Engineer: A tryptophan in a loop, alongside a group of helical phenylalanines, marks this site on a DinB family protein from the Bacteroidota/Chlorobiota group.

The target sequence is: MENISSAFRSQYIGALTMLKNSIIACPDEVWNDSSYGNRFWHLSYHALFFTAFYLSPSMGKSNLWEKCRKTYHALSKWESEPDYDPEQNIPYTKEELLEFHDFIIARLDIAFDELPLDSPSGFPWISFNKFHLHIYNLRHLQHHTGQLSERIRQVTGEGVAWVGKG

The starting design, a 63-residue minibinder, is: NEEAIELLKEADSDMSPEQLEILADVLKDMVKEVKDDGDDDDAEFLQDVLVILIEEIKEKNQQ

The two are predicted to dock like this:
């Protein structure tokens, strides 16, 4: 009998596979194209960062990929970092973000064994439990993956295939 | 703030100064978001966590 953790794992893998395939399919000239509100590589990093982050047991045990960079989680300027300008960011390569994808897959294998799904989220700004957090996290991941796959379809004429489960 | 210190115990022992700086950046974002939502008590608590984290980063950078 399939359980809730198995369903979450399957859907995370499905969504992460679609994001991975979007990164692979992105034309070189689209990767850092400044004519979009957010650069393709930056949206990809942002989605990967928060997927990994909210898969962590807690804020204090965060899943931080060794190549994460200060401020890069943020897609836009914010007041508490007045010197941060995302337009000055140095893009990650596709190979680096595929490494980040693989880092998350490795963490996903154990994420559901660490704490019960009715545990607190582990993040002081997230008032709902782990079950609800995974729904939130999946929604966020797929939201940005959808933005990226649509950009590819508009530029190339071909979409990224739907992955219904992993 | 004992609650804030407790939240940071594992990060302090397990994370490098560079990783703690990334966590601090996320916290700065979240303080703003919580303030903008009008939840002043939660924003004050997050700000306390952030202050403690910044002091820890300074201490690790001096080692």

How do they meet?

Analyst: The complexes are models and every outcome is a prediction drawn from them, with nothing measured. The binder's second helix lies across target Phe49, Phe53, His73 and that tryptophan, Trp125. Its first helix and the following loop reach target Gly60 and Lys61, while its third helix meets target Pro124 and Trp125.

Engineer: Each mutant builds on the running best, initially the starting design. What about binder valine 26 to leucine?

Analyst: Val26, in the second helix, nestles among target Phe49, Phe53, His73 and Trp125. Predicted binding is greatly reduced, and no reliable placement emerges. Leucine is also hydrophobic, so its size or shape probably misfits this aromatic pocket.

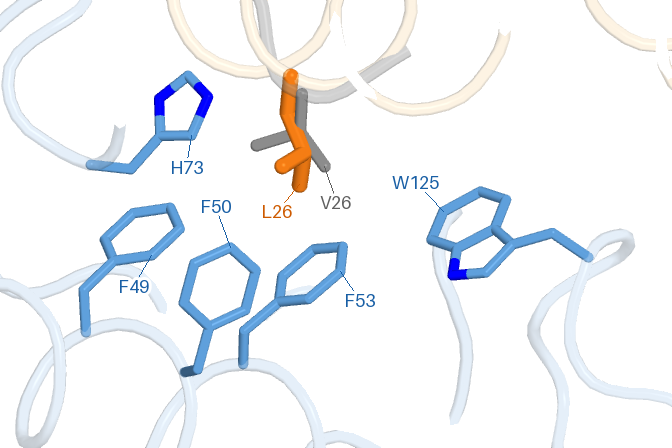
Binder valine 26 to leucine near target Phe49, Phe53, His73 and Trp125, with the old side chain gray, the new orange and target residues blue. Dashes in these pictures mark polar contacts in a single prediction; some don't hold up in repeat predictions, and the text doesn't count them.

Engineer: And leucine 8 to tryptophan with valine 26 to glutamine?

Analyst: Binder Leu8, in the first helix, grazes target Met59, while Val26 fills the pocket. Predicted binding is sharply reduced, leaving the pose uncertain. Burying a polar amide may be costly, though the bulky tryptophan could contribute.

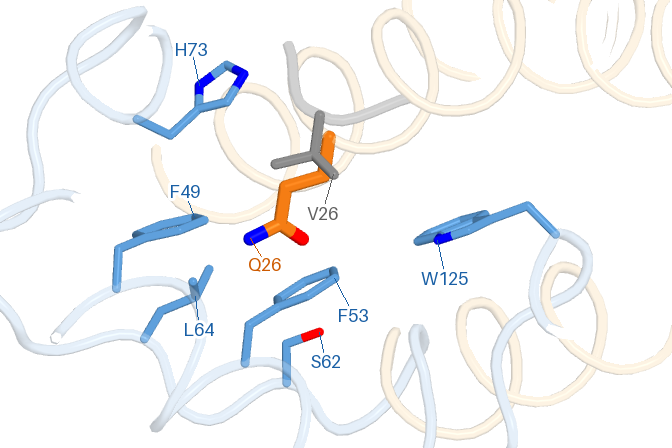
Binder valine 26 to glutamine, overlaid on the earlier pose, near target Phe49, Phe53 and Trp125.

Engineer: What about aspartate 25 to glutamine, valine 26 to aspartate and valine 34 to threonine?

Analyst: All lie in the second helix. Beside the pocket valine, binder Asp25 forms a salt bridge with target Lys70 and hydrogen-bonds to the Thr71 backbone; binder Val34 skims target Trp125. Predicted binding is greatly reduced, without a dependable pose. Charge in the pocket is one plausible cause.

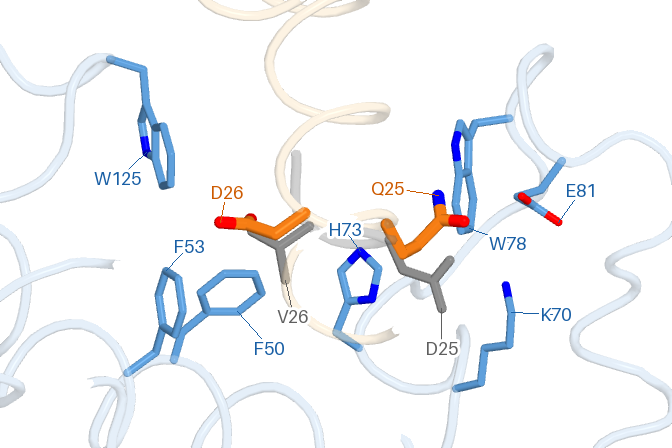
Binder aspartate 25 to glutamine and valine 26 to aspartate, overlaid on the earlier pose, near target Phe53, Lys70 and His73.

Engineer: How does leucine 8 to valine fare?

Analyst: That leucine only brushes target Met59. Predicted binding is improved, making this the running best. Binder Val8 has no lasting target contact, but binder Met15 now meets target Ser62 and binder Gln19 hydrogen-bonds to the backbone of target Leu64. Other contacts disappear, including a salt bridge to target Lys61, so the benefit may come from the helix settling differently.

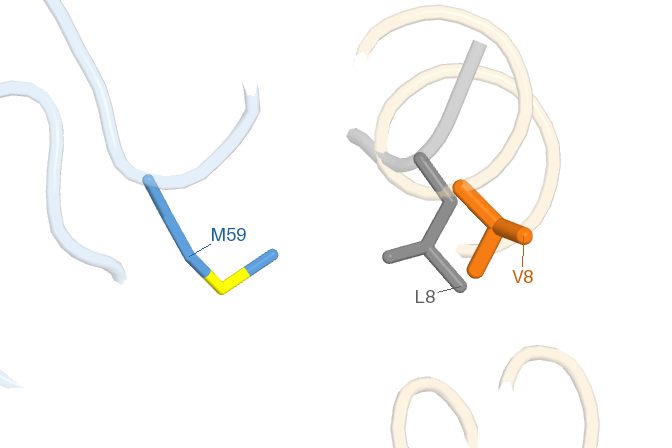
Binder leucine 8 to valine near target Met59.

Engineer: And glutamate 10 to aspartate with leucine 27 to tyrosine?

Analyst: Binder Glu10, in the first helix, rests against target Gly60 and Lys61; binder Leu27, in the second, against target Met59 and Trp125. Predicted binding is strongly reduced. Tyrosine keeps both partners, while aspartate hardly reaches Gly60. Lost reach and aromatic crowding could each matter.

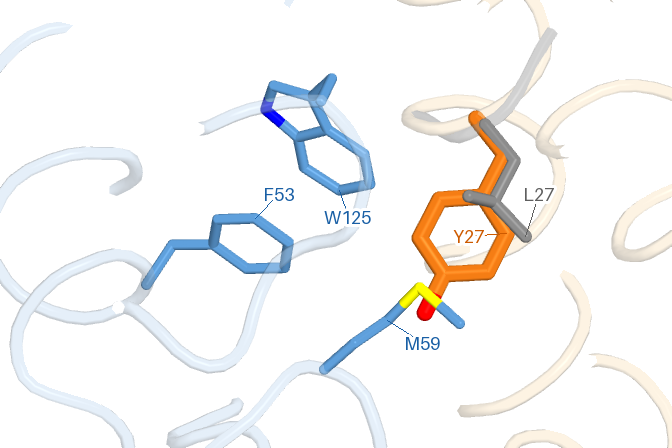
Binder leucine 27 to tyrosine near target Phe53, Met59 and Trp125.

Engineer: What does alanine 11 to serine do?

Analyst: This loop alanine sits against target Gly60. The substitution reduces predicted binding. Serine keeps the contact, but binder Glu10 loses its packing, suggesting that a hydroxyl here disturbs the loop.

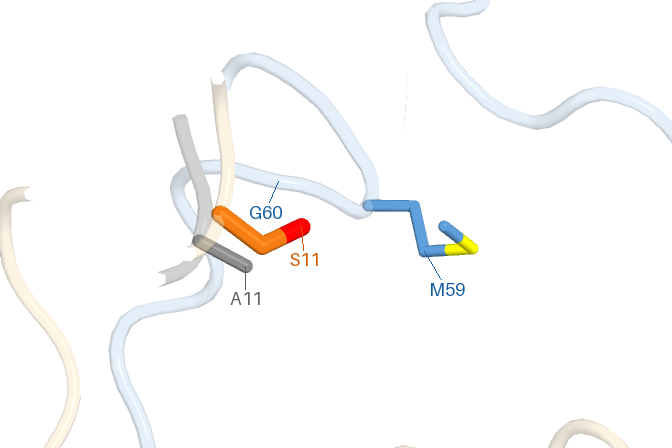
Binder alanine 11 to serine near target Met59 and Gly60.

Engineer: What about aspartate 29 to asparagine with leucine 46 to phenylalanine?

Analyst: Binder Asp29, in the second helix, hydrogen-bonds to target His73; binder Leu46, in the third, leans on target Pro124 and Trp125. Predicted binding is greatly reduced. Both replacements keep those interactions, and asparagine adds packing against target His73 and Trp78, so the contacts don't explain it.

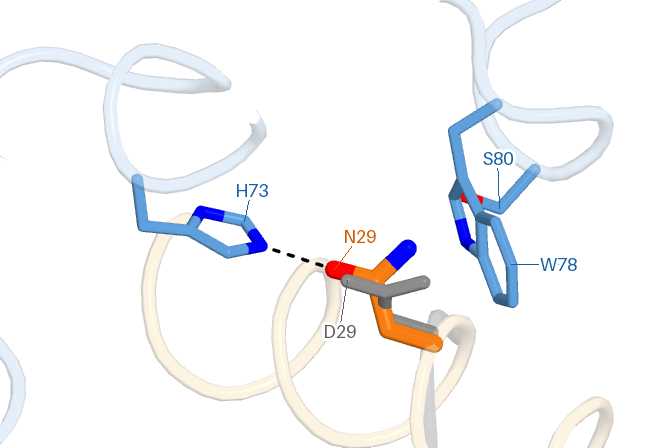
Binder aspartate 29 to asparagine near target His73, Trp78 and Ser80.

Engineer: And glutamate 10 to aspartate, methionine 30 to arginine and leucine 46 to alanine?

Analyst: Binder Met30, in the second helix, shares target Trp125 with binder Leu46, while the glutamate meets target Gly60 and Lys61. Here predicted binding is reduced. Arginine and alanine keep their positions' partners, but aspartate loses Lys61. Shorter side chains, or charge beside the tryptophan, may be responsible.

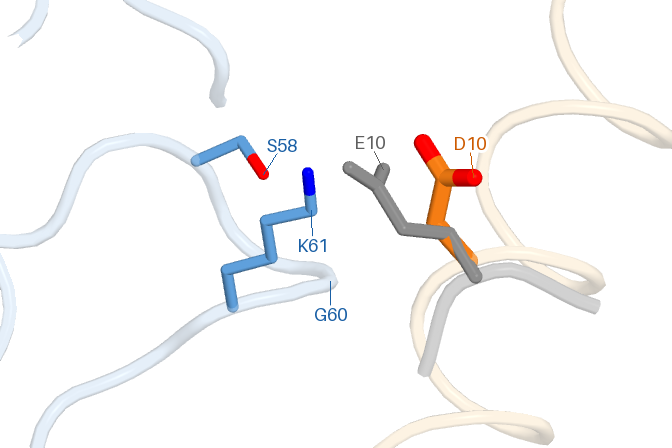
Binder glutamate 10 to aspartate near target Ser58, Gly60 and Lys61.

Engineer: How about glutamate 10 to tyrosine alone?

Analyst: The glutamate lies along target Gly60 and Lys61, and replacing it reduces predicted binding. Tyrosine merely grazes Gly60. A long, flexible acid seems to suit this lysine-bearing loop better than a ring does.

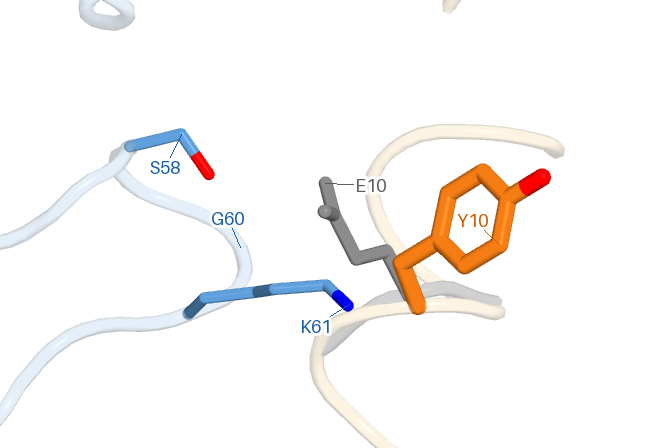
Binder glutamate 10 to tyrosine near target Ser58, Gly60 and Lys61.

Engineer: What about leucine 23 to alanine with lysine 28 to valine?

Analyst: In the second helix, binder Leu23 covers target Phe53 and Met59, while binder Lys28 touches target Ser80 and forms a salt bridge with Glu81. Predicted binding is sharply reduced, with no trustworthy pose. Losing hydrophobic cover, the charge pair or both could explain it.

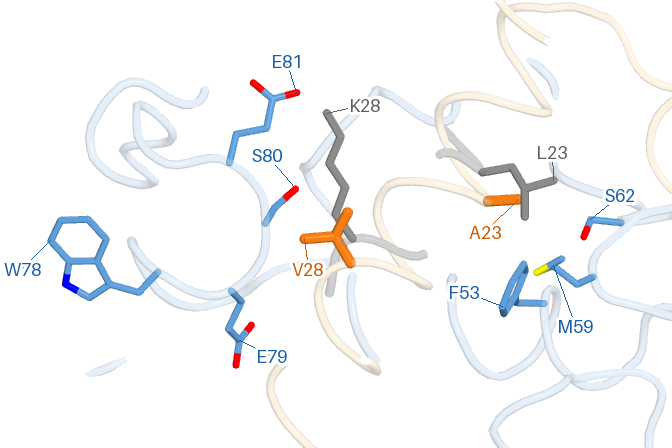
Binder leucine 23 to alanine and lysine 28 to valine near target Phe53, Met59, Ser80 and Glu81.

Engineer: And glutamate 18 to arginine with aspartate 42 to glutamine?

Analyst: Binder Glu18, in the second helix, skims target Cys68; binder Asp42, in the third, has no consistent partner. Predicted binding is improved, and both substitutions join the running best. Arginine hydrogen-bonds to the backbone of target Glu66 and Cys68, and glutamine to that of Pro124. Both can donate hydrogen bonds to carbonyls, unlike the charged acids, so either may help.

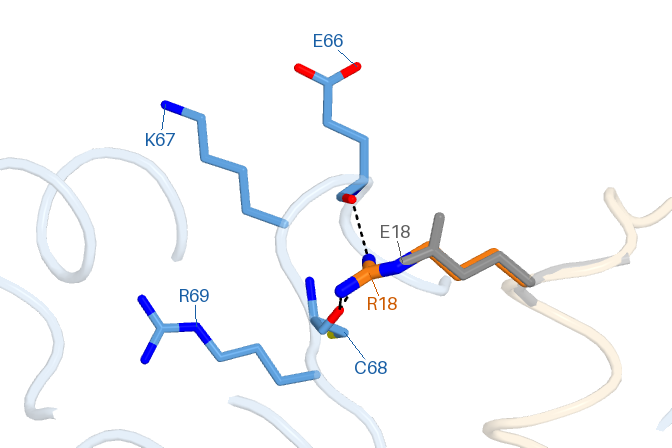
Binder glutamate 18 to arginine near target Glu66 and Cys68.

Engineer: What follows from leucine 7 to phenylalanine with leucine 46 to glutamine?

Analyst: Binder Leu7, in the first helix, now touches target Met59; binder Leu46 spans target Pro124 and Trp125. Predicted binding is greatly reduced. Phenylalanine leaves Met59 and glutamine loses Pro124, probably loosening this hydrophobic flank.

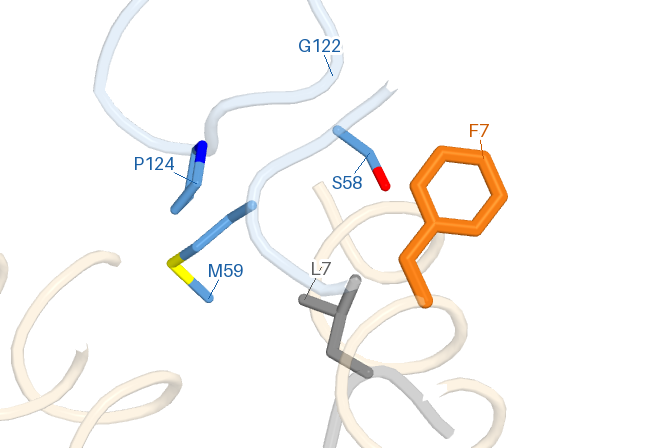
Binder leucine 7 to phenylalanine near target Met59, Gly122 and Pro124.

Engineer: And alanine 11 to isoleucine, aspartate 25 to threonine and isoleucine 52 to valine?

Analyst: The alanine touches target Gly60. The aspartate engages target Lys70 and Thr71 but lies near negatively charged Glu81. Binder Ile52, in the third helix, has no regular target contact. Predicted binding is improved, and all three enter the running best. Binder Ile11 stays on Gly60, whose backbone now bonds to that of binder Asp12. Threonine touches Lys70 and bonds to its backbone, while valine stays clear of the target. Less repulsion or a better-seated loop could account for the gain.

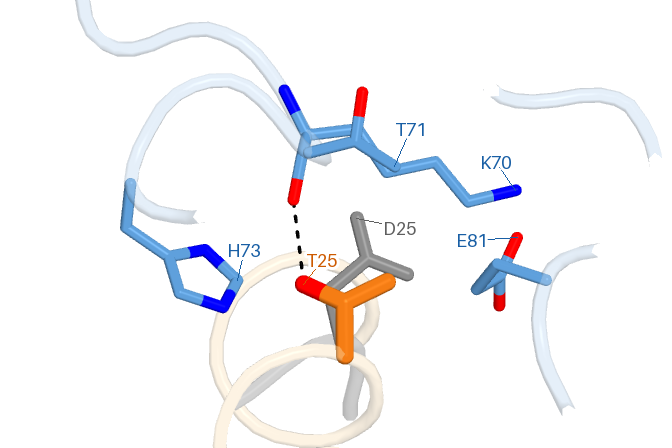
Binder aspartate 25 to threonine near target Lys70, Thr71 and Glu81.

Engineer: What about leucine 23 to histidine, threonine 25 to alanine and methionine 30 to glutamine?

Analyst: On the target, the leucine meets Phe53, the threonine Lys70, and the methionine Phe50 and Trp125. Predicted binding is reduced. Histidine adds hydrogen bonds to target Gly60 and Ser62, but alanine loses the Lys70 bond and glutamine loses Phe50. The new polar contacts apparently fail to compensate.

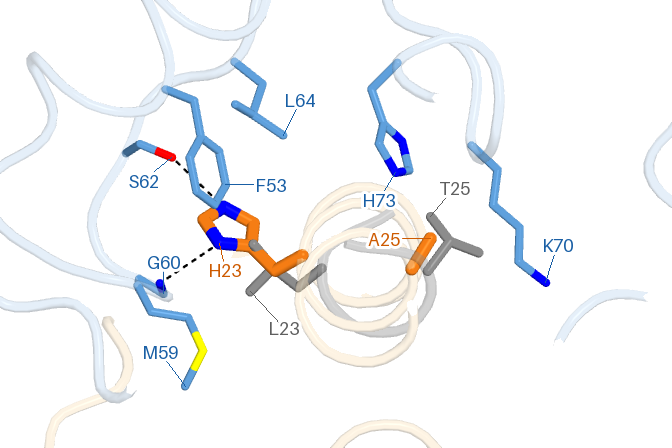
Binder leucine 23 to histidine and threonine 25 to alanine near target Phe53, Gly60, Ser62 and Lys70.

Engineer: And leucine 7 to glutamine, glutamate 21 to tyrosine and methionine 30 to phenylalanine?

Analyst: The leucine contacts target Met59 and Pro124, the second-helix glutamate brushes target Lys70, and the methionine spans target Phe50 and Trp125. This mutant has reduced predicted binding. Tyrosine settles against Lys70 and phenylalanine keeps both partners, but glutamine gives up Met59. That loss, or a rigid ring replacing flexible methionine, may be the cost.

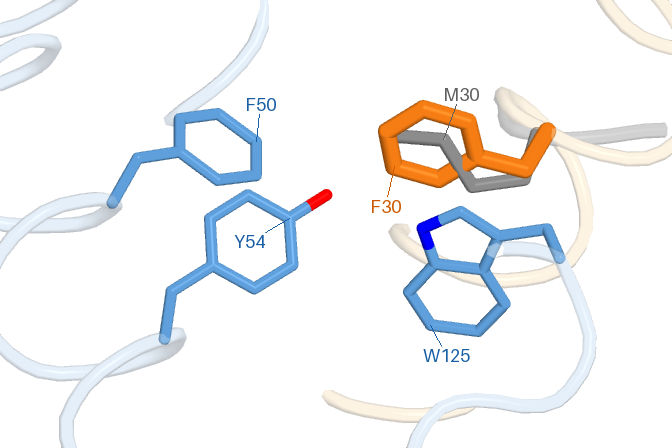
Binder methionine 30 to phenylalanine near target Phe50, Tyr54 and Trp125.

Engineer: What does valine 26 to aspartate do by itself?

Analyst: The valine still sits among target Phe49, Phe53, His73 and Trp125. Predicted binding is greatly reduced, and the binder's placement is uncertain. This substitution alone suffices, probably because burying a carboxylate strips away its water.

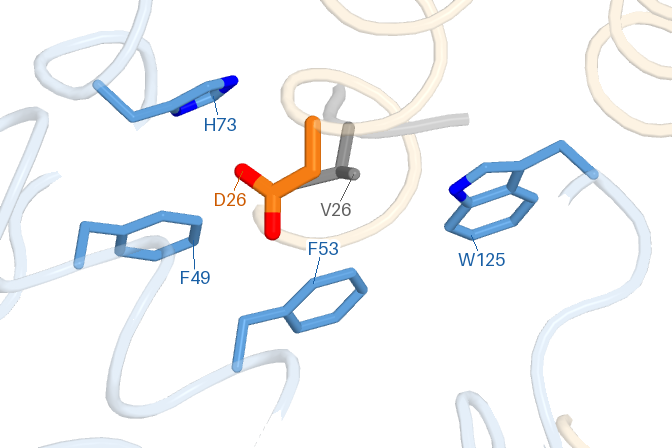
Binder valine 26 to aspartate near target Phe49, Phe53, His73 and Trp125.

Engineer: How about leucine 27 to lysine with lysine 32 to glutamate?

Analyst: In the second helix, binder Leu27 rests on target Trp125 and binder Lys32 on target Trp78. Predicted binding is strongly reduced, with no convincing pose. One ring may miss its hydrophobic neighbor, and the other lysine's long, positively charged chain.

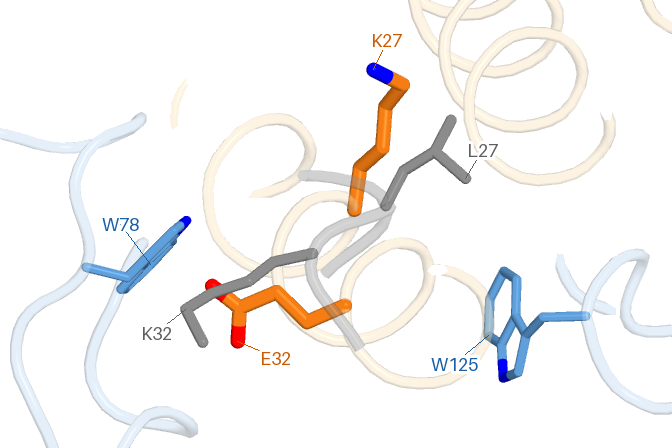
Binder leucine 27 to lysine and lysine 32 to glutamate, overlaid on the earlier pose, near target Trp78 and Trp125.

Engineer: And leucine 27 to aspartate with lysine 32 to phenylalanine?

Analyst: The old residues touch those same tryptophans. Again predicted binding is greatly reduced and the pose unresolved. Both mutants put charge at binder position 27, a likely problem, though neither isolates it.

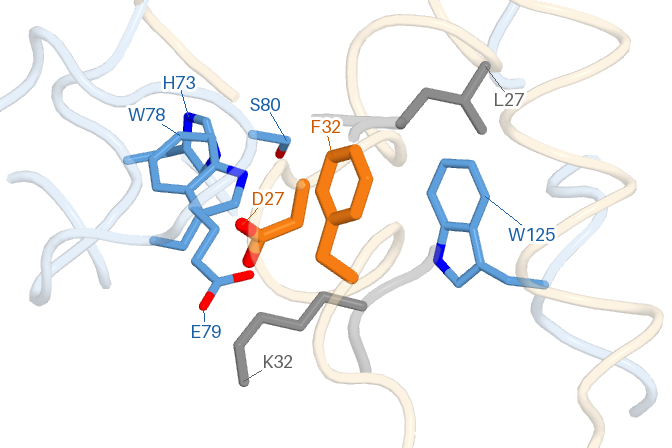
Binder leucine 27 to aspartate and lysine 32 to phenylalanine, overlaid on the earlier pose, near target Trp78 and Trp125.

Engineer: What about isoleucine 11 to leucine with glutamate 21 to asparagine?

Analyst: The isoleucine lies against target Gly60, and the glutamate skims target Lys70. Predicted binding is reduced. Both contacts persist, while binder Met15 slips off target Lys61. The loop may shift, but the cause is unclear.

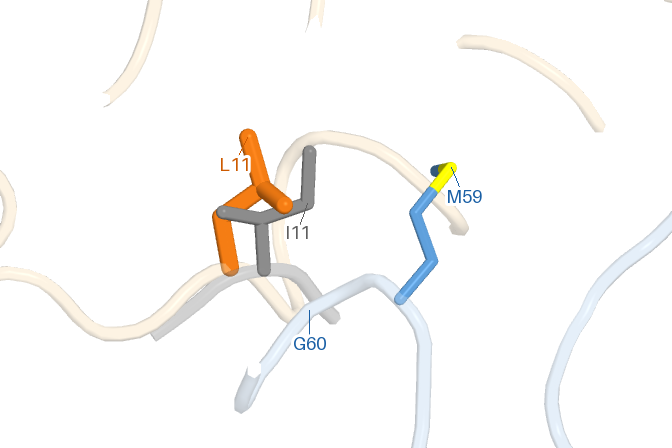
Binder isoleucine 11 to leucine near target Met59 and Gly60.

Engineer: Which design is best overall?

Analyst: The one carrying Val8, Ile11, Arg18, Thr25, Gln42 and Val52. Its predicted binding is greatly improved over the start, and its interface is modelled with confidence.

Its sequence is: NEEAIELVKEIDSDMSPRQLEILATVLKDMVKEVKDDGDDDQAEFLQDVLVVLIEEIKEKNQQ

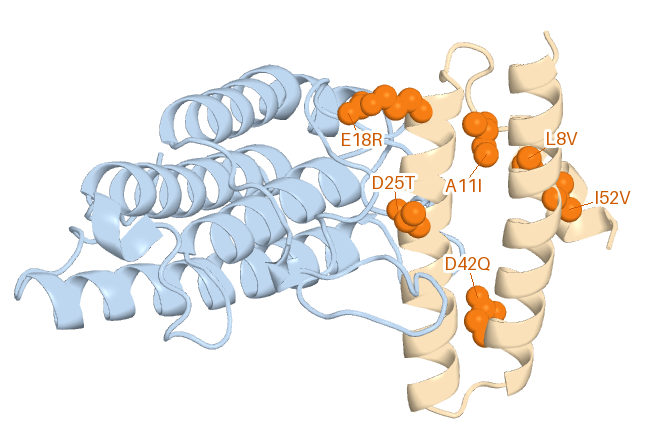
The final complex, with the target pale blue, the binder pale orange and side chains that differ from the start as orange spheres.

Engineer: So what does this target want from a binder?

Analyst: The predictions most clearly favor a small hydrophobic valine at binder position 26, among target Phe49, Phe53, His73 and Trp125. Around it they favor nonaromatic hydrophobic side chains: binder Leu7, Leu23, Leu27, Met30 and Leu46, although that evidence comes from combined substitutions.

Toward the edges, the favored design keeps binder Lys28 by target Glu81, binder Asp29 by target His73 and binder Lys32 by target Trp78. It offers hydrogen bonds to the target backbone through binder Arg18, Thr25 and Gln42, and seats binder Ile11 on target Gly60; none of these is assessed alone.

The predictions argue against larger, polar or charged residues at binder position 26, tyrosine at 10 and serine at 11. Less certainly, they disfavor rings, polar groups or charges in place of the hydrophobic side chains surrounding target Trp125.